Side-chain swaps in a minibinder against an Acidobacteriota SprT-like protein

A lone tryptophan, followed directly by a proline, marks the largely helical site studied on this SprT-like domain-containing protein from Acidobacteriota. The starting binder had 68 residues and met the site with two helices. All structures and effects on binding were computed, and none was measured.

Target sequence: MTKAALKHHRQRVRRALEYVKKRLKLDHEFVVVAGEPKEQFGLLDIQRSDRGTEDKKTWIVTFDADLVAGETMQALRRHAFHEMLHALTWPLFDETEAAIRRIPDSRVRQEVLSRALDARENIVYDLERKVGPLAFPHLPWNEP

Starting binder: DDDESLERARRIIRRVEALVERRAPLLRRFRDRNGDAFSDDDGDDDVDSPEDFIDDLFRAFERRILSL

Computed backbone of the complex, before any changes:
């Protein structure tokens, strides 16, 4: 993929995030970066960029350029909302992972981590299904 | 109507933020006890294991979300 195509798709991802932010009156700040082509998992991934700045939180959104190139703007907006829900619930799951790391038995630690990751995704999907049609009625919530 | 639905969506989002703010300190308190000496065994057995505490917290949080 060319540098110009990467810049184009980065701007599409940014617009999707800003659309969601504006619609829900959120104050998150984003830095959008292209991910490594080989190690990407999923279309978008969000991470908190700096734990030391408490007044403003910047979120790093990494995108898979090849997957994004195949997506409509409506699909990008839906995925951007999904990632925003991770950002909104981040403090709970951040503390959960920190607590899990204190478990001394490695088998128990891995089982609890697996359950916590599943629960995190289920909560985000539940929120997405409840809120998405209310806030974004024209997006395709009944996905294939 | 579209404006009413959007306002409800915004209310749910604010309540999610409030729920997260209320629940995160409970996990920090649990983490601090586990990091110090979890086996101090103070009695009440509200949380017999880390896995049960985490499961119960997420289950309670999900119930709150579904009720919004």

Each variant was made from the best design so far and compared with it. Swapped positions are the binder's, and target residues are identified as such.

(1) Our calculations indicated that aspartate in place of Glu17, with histidine in place of Arg31, disfavored complex formation. Asp17 hardly reached target Leu88, and His31 lost the arginine's salt bridge to target Glu95. Both side chains were probably too short.

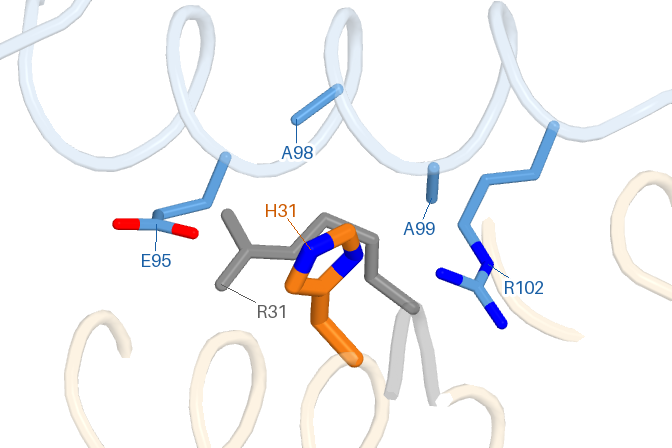
Histidine in place of Arg31 near target Glu95 and Arg102, with the old side chain gray, the new one orange and target residues blue. In every panel, a dashed line is a polar contact in that particular model; some don't hold up in repeat predictions, and the text doesn't count them.

(2) With lysine in place of Arg10 and Arg23, and arginine in place of Ile13, the predicted complex was far less stable. No reliable binding mode emerged. Arg10 had hydrogen-bonded to the backbone of target Arg23, and Ile13 had rested on target Leu88 and Val131, where a charge would probably be costly.

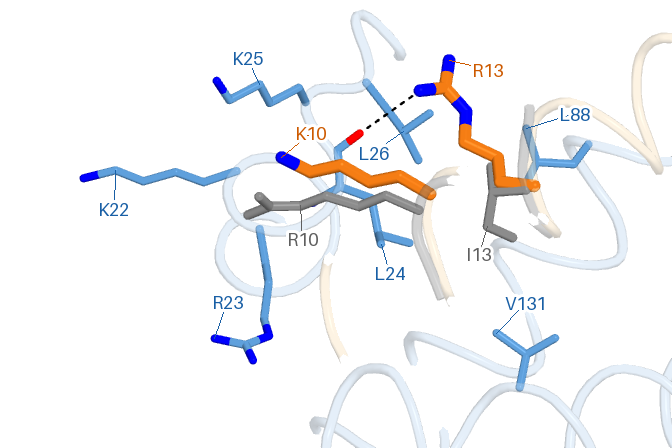
Arginine in place of Ile13 and lysine in place of Arg10, with target Arg23, Leu24, Leu88 and Val131.

(3) Carrying threonine in place of Ile12, tryptophan in place of Phe58 and glutamate in place of Leu68, the binder formed a weaker predicted interaction. Trp58 hydrogen-bonded to target Thr96 but left target Ala116 and Ala119, suggesting a poor fit for the larger ring. The other swaps both loosened contact with target Lys130.

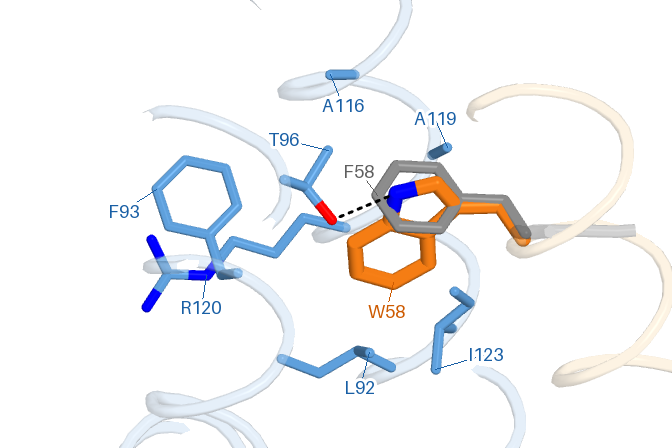
Tryptophan in place of Phe58, with target Phe93, Thr96, Ala116 and Ala119.

(4) The pairing of threonine in place of Val20 and asparagine in place of Phe58 underperformed in the calculations. Thr20 kept the valine's contacts with target Thr89 and Pro91. Small, polar Asn58 only grazed the mostly nonpolar pocket the ring had filled, making it the likelier cause.

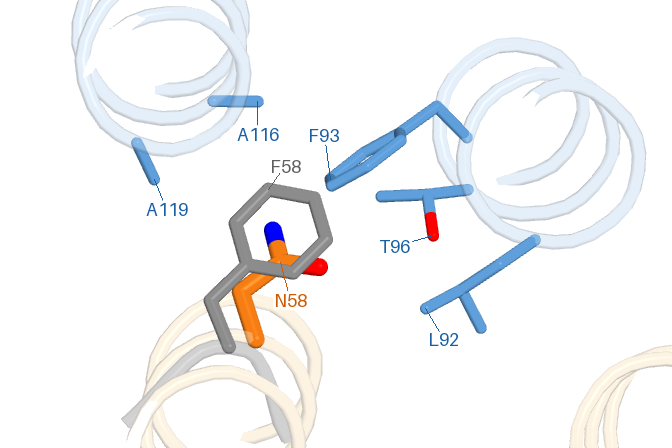
Asparagine in place of Phe58, with target Leu92, Phe93, Thr96 and Ala119.

(5) Threonine in place of Ser5, proline in place of Arg10 and tyrosine in place of Phe58 were calculated to disfavor binding strongly. The binder could not be placed with confidence. Proline may have disrupted the first helix as well as removing the arginine's contacts, although the other swaps could have contributed.

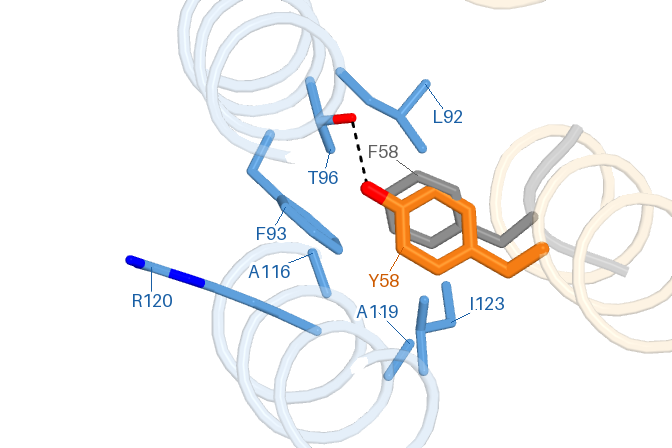
Tyrosine in place of Phe58, with target Leu92, Phe93 and Ala119.

(6) With proline in place of Ser5, asparagine in place of Val20 and arginine in place of Glu62, the modelled complex appeared more stable. Arg62 turned a like-charge encounter with target Asp126 into a salt bridge, and Asn20 hydrogen-bonded to the backbone of target Leu88. Pro5 still touched target Leu134, from the first helical turn, where proline is usually tolerated. All three swaps were carried forward.

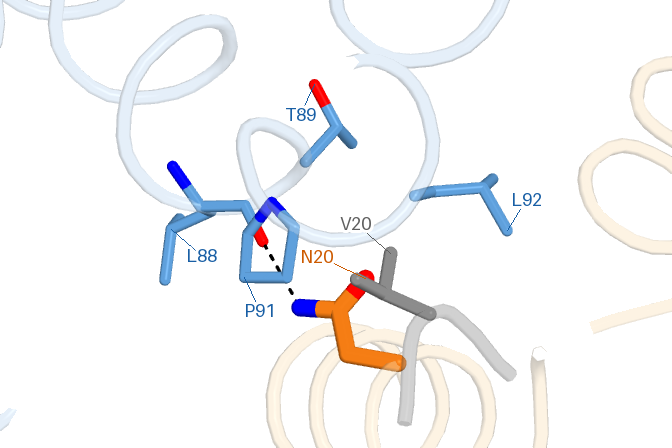
Asparagine in place of Val20, with target Leu88, Thr89, Pro91 and Leu92.

(7) Given tyrosine in place of Arg10, aspartate in place of Arg31 and glutamate in place of Pro50, the binder was predicted to interact more weakly. The contacts did not explain this. Tyr10 retained the hydrogen bond to target Arg23, Asp31 gained a salt bridge to target Arg102 where the arginine then had no stable contact, and Glu50 reached target Ile103.

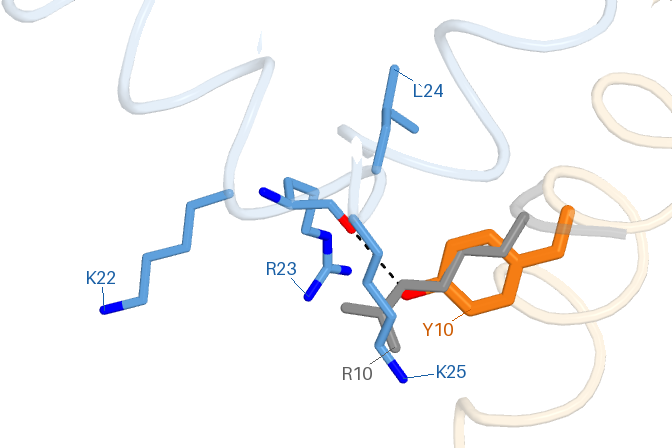
Tyrosine in place of Arg10, with target Arg23, Leu24 and Lys25.

(8) The set of tyrosine in place of Arg10 and histidine in place of Asn20 fell far behind in the calculations. Both positions lost their hydrogen bonds to the target backbone, at Arg23 and Leu88 respectively. The remaining ring contacts apparently did not compensate.

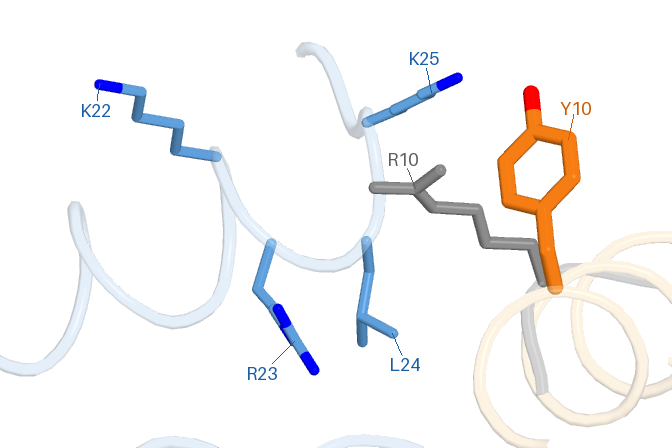
Tyrosine in place of Arg10, beside target Lys22 through Lys25.

(9) Our calculations indicated that glycine in place of Pro5, leucine in place of Ala9 and asparagine in place of Asp40 strongly disfavored the complex. No dependable structure resulted. Ala9 had lain against target Leu134 and Ala135, possibly leaving no room for leucine, and glycine would offer little to that surface.

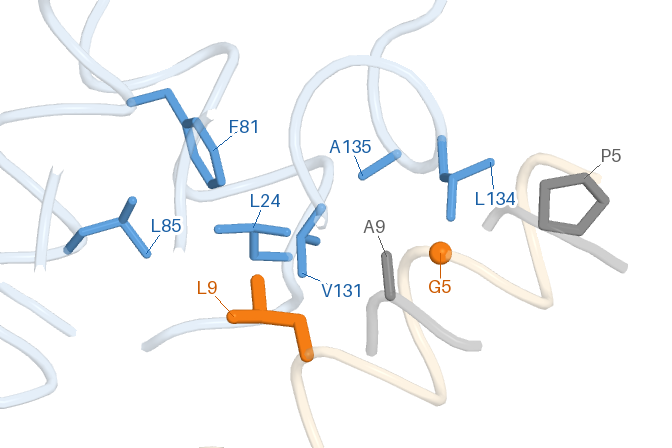
Leucine in place of Ala9 and glycine in place of Pro5, with target Val131, Leu134 and Ala135.

(10) With leucine in place of Ile13 and alanine in place of both Arg23 and Ile65, the complex was predicted to be more stable. Leu13 reached target Leu24 and Val131 as well as Leu88, suggesting a better fit to this hydrophobic patch. The gain came although Ala23 gave up a salt bridge to target Glu95 and Ala65 withdrew from target Ile123. All three swaps were kept.

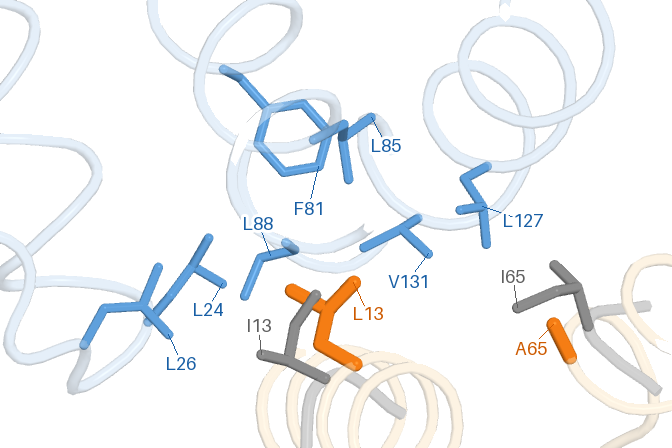
Leucine in place of Ile13 and alanine in place of Ile65, with target Leu24, Leu88, Leu127 and Val131.

(11) Carrying valine in place of Glu17 and glutamate in place of Asp55, the binder formed a stronger predicted interaction. Val17 gave target Leu88 a nonpolar partner, which plausibly outweighed the lost salt bridge between position 55 and target Arg115. Asn20 shifted its hydrogen bonding to the backbone of target Thr89 and Leu92. Both swaps were retained.

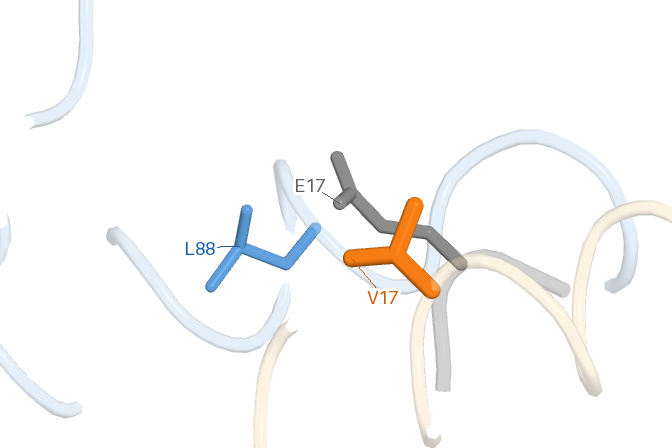
Valine in place of Glu17, with target Leu88.

(12) The combination of methionine in place of Leu6, isoleucine in place of Val17 and alanine in place of Leu27 roughly matched the best design so far in the calculations. Each new side chain stayed nonpolar and kept the same target partners. The swaps were not adopted.

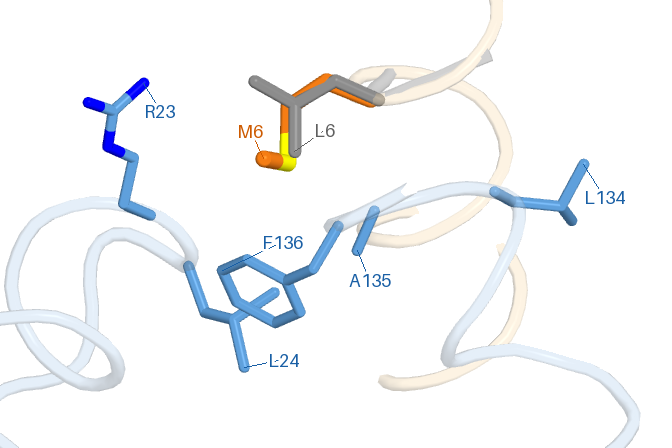
Methionine in place of Leu6, with target Arg23 and Ala135.

(13) Glutamate in place of Gly35, with isoleucine in place of Phe58, was calculated to be about neutral toward complex formation. Ile58 kept only target Phe93 among the ring's partners, while Glu35 formed a salt bridge to target Arg102. These effects may have cancelled, and neither swap was kept.

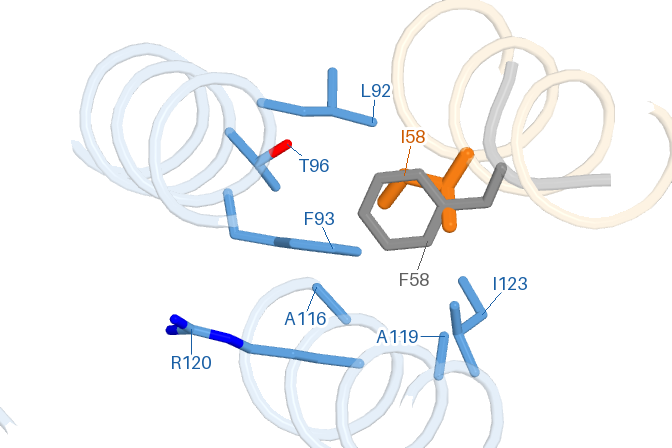
Isoleucine in place of Phe58, with target Leu92, Phe93, Ala116 and Ile123.

(14) With leucine in place of Asn34, valine in place of Phe38 and isoleucine in place of Pro50, the modelled complex appeared about as stable as before. Val38 lost contact with target Ala99, and the other positions had little contact either way, suggesting a tolerant edge of the interface. The best design so far stood.

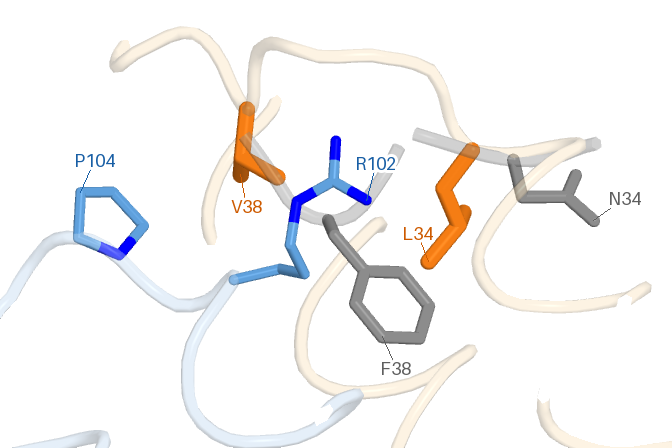
Valine in place of Phe38 and leucine in place of Asn34, near target Arg102 and Pro104, with the old binder superimposed on the new pose.

(15) Bearing threonine in place of Asn20 and arginine in place of Ile54, the binder had a much weaker predicted interaction. Thr20 stayed against the target but lost the backbone hydrogen bonds, and Arg54 gave up the hydrophobic contact with target Ile100. Either loss could have been responsible.

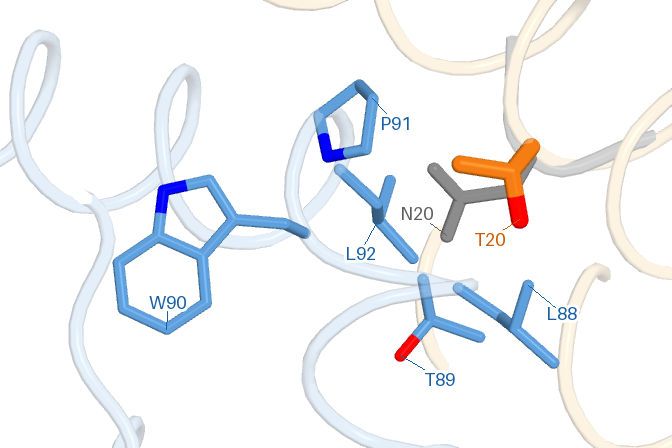
Threonine in place of Asn20, with target Thr89, Pro91 and Leu92.

(16) The pairing of tyrosine in place of Arg10 and valine in place of Leu13 greatly underperformed in the calculations. Its placement on the target was uncertain. Tyr10 had appeared only in losing variants, and valine may have been too short to span target Leu24, Leu88 and Val131.

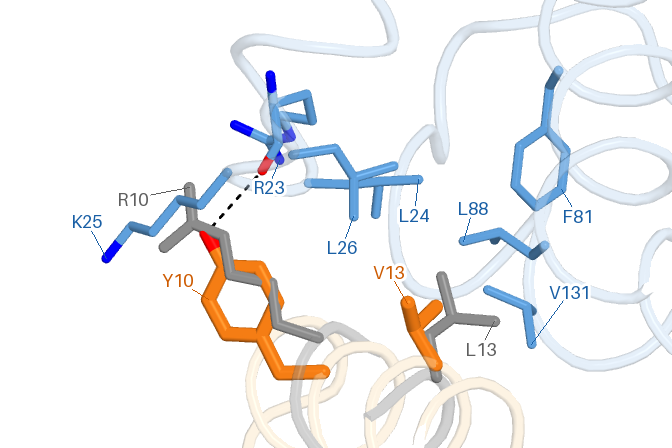
Tyrosine in place of Arg10 and valine in place of Leu13, with target Arg23, Leu24, Leu88 and Val131.

(17) Our calculations indicated that leucine in place of Val16, with glycine in place of Glu51, was roughly neutral. Leu16 added target Thr89 to its contact with target Leu127. Gly51 removed a like charge near target Glu111 but also most contact with target Val112. Neither swap was carried forward.

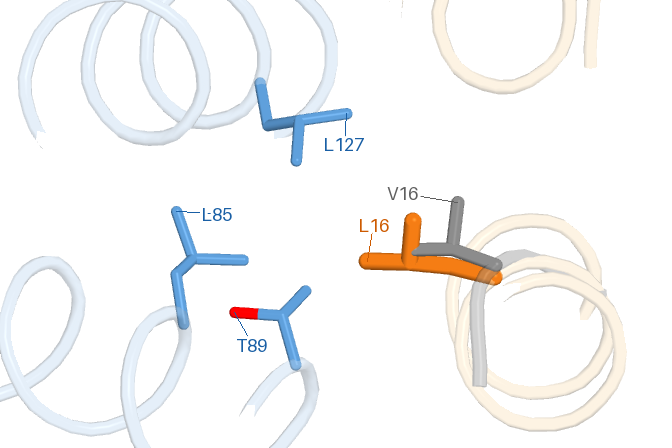
Leucine in place of Val16, with target Leu85, Thr89 and Leu127.

(18) With tyrosine in place of Leu6 and Val16, and glutamate in place of Leu13, the predicted complex was far less stable. No trustworthy arrangement was found. As with arginine earlier, a charge at position 13 probably suited the hydrophobic patch poorly, and the rings may have added crowding.

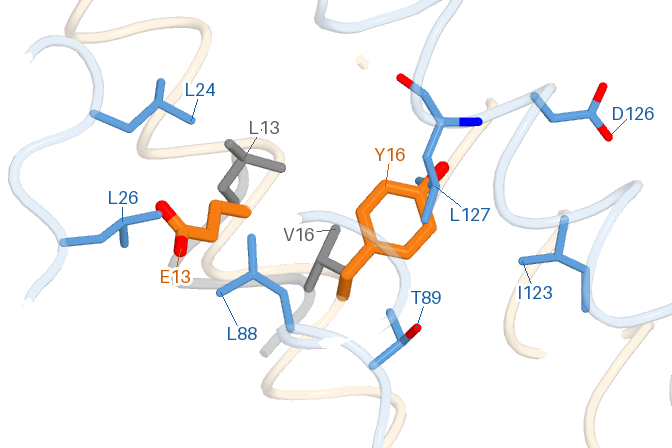
Glutamate in place of Leu13 and tyrosine in place of Val16, superimposed on the earlier design's pose, with target Leu24, Leu88 and Leu127.

(19) Carrying phenylalanine in place of Val16, methionine in place of Phe61 and glutamine in place of Leu66, the binder was predicted to interact much more weakly. Met61 lost target Ile123, which Phe16 now touched, and Gln66 left target Leu127 while hydrogen-bonding to target Asp126. Disturbed hydrophobic packing between the helices and the target probably outweighed the new bond.

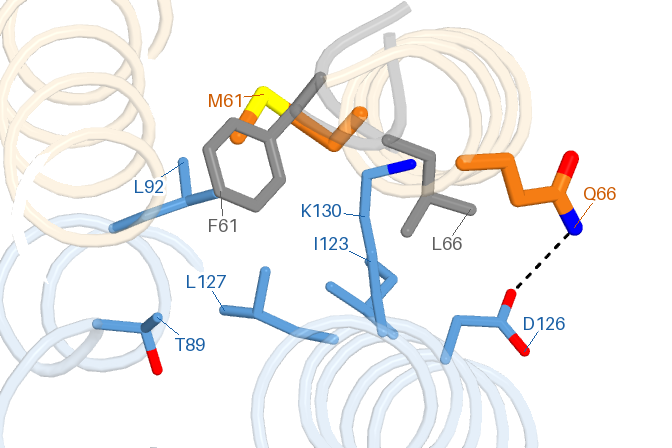
Glutamine in place of Leu66 and methionine in place of Phe61, with target Leu92, Ile123, Asp126 and Leu127.

The best design overall was variant 11, which combined the swaps of variants 6, 10 and 11. Its interface was modelled with confidence, and its predicted binding was far better than that of the starting binder.

Final binder: DDDEPLERARRILRRVVALNERAAPLLRRFRDRNGDAFSDDDGDDDVDSPEDFIEDLFRAFRRRALSL

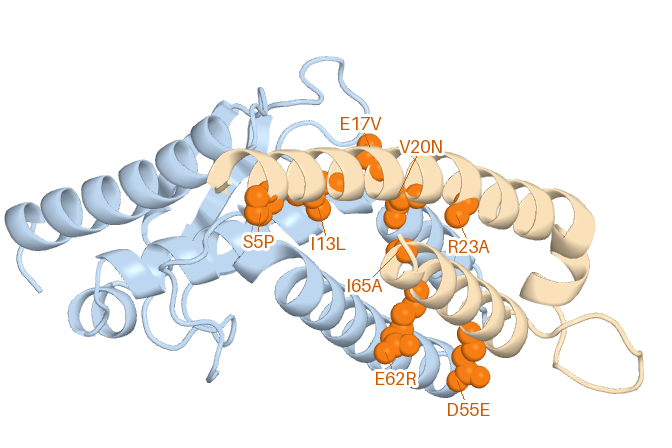
The final complex, with the target pale blue, the binder pale orange and side chains that differ from the start as orange spheres.

Because swaps always came in groups, the preferences of individual positions remain inferences. On the first helix, the predictions favored a small residue at 9 against target Leu134 and Ala135, leucine at 13 against target Leu24, Leu88 and Val131, and aliphatic side chains at 16 and 17. They also favored Arg10 and Asn20, both hydrogen-bonded to the target backbone. On the second helix, they favored hydrophobic residues at 54, 58, 61 and 66, with phenylalanine filling the pocket at 58 most fully, and arginine at 62 opposite target Asp126.

The predictions argued against charge at 13 or 54, aromatic rings at 16, greater bulk at 9, tryptophan, tyrosine or asparagine at 58, and the replacements tried for Arg10, Asn20 and Arg31. A new salt bridge or hydrogen bond brought no predicted gain in the variants that also gave up much of the packing at 58 or 61.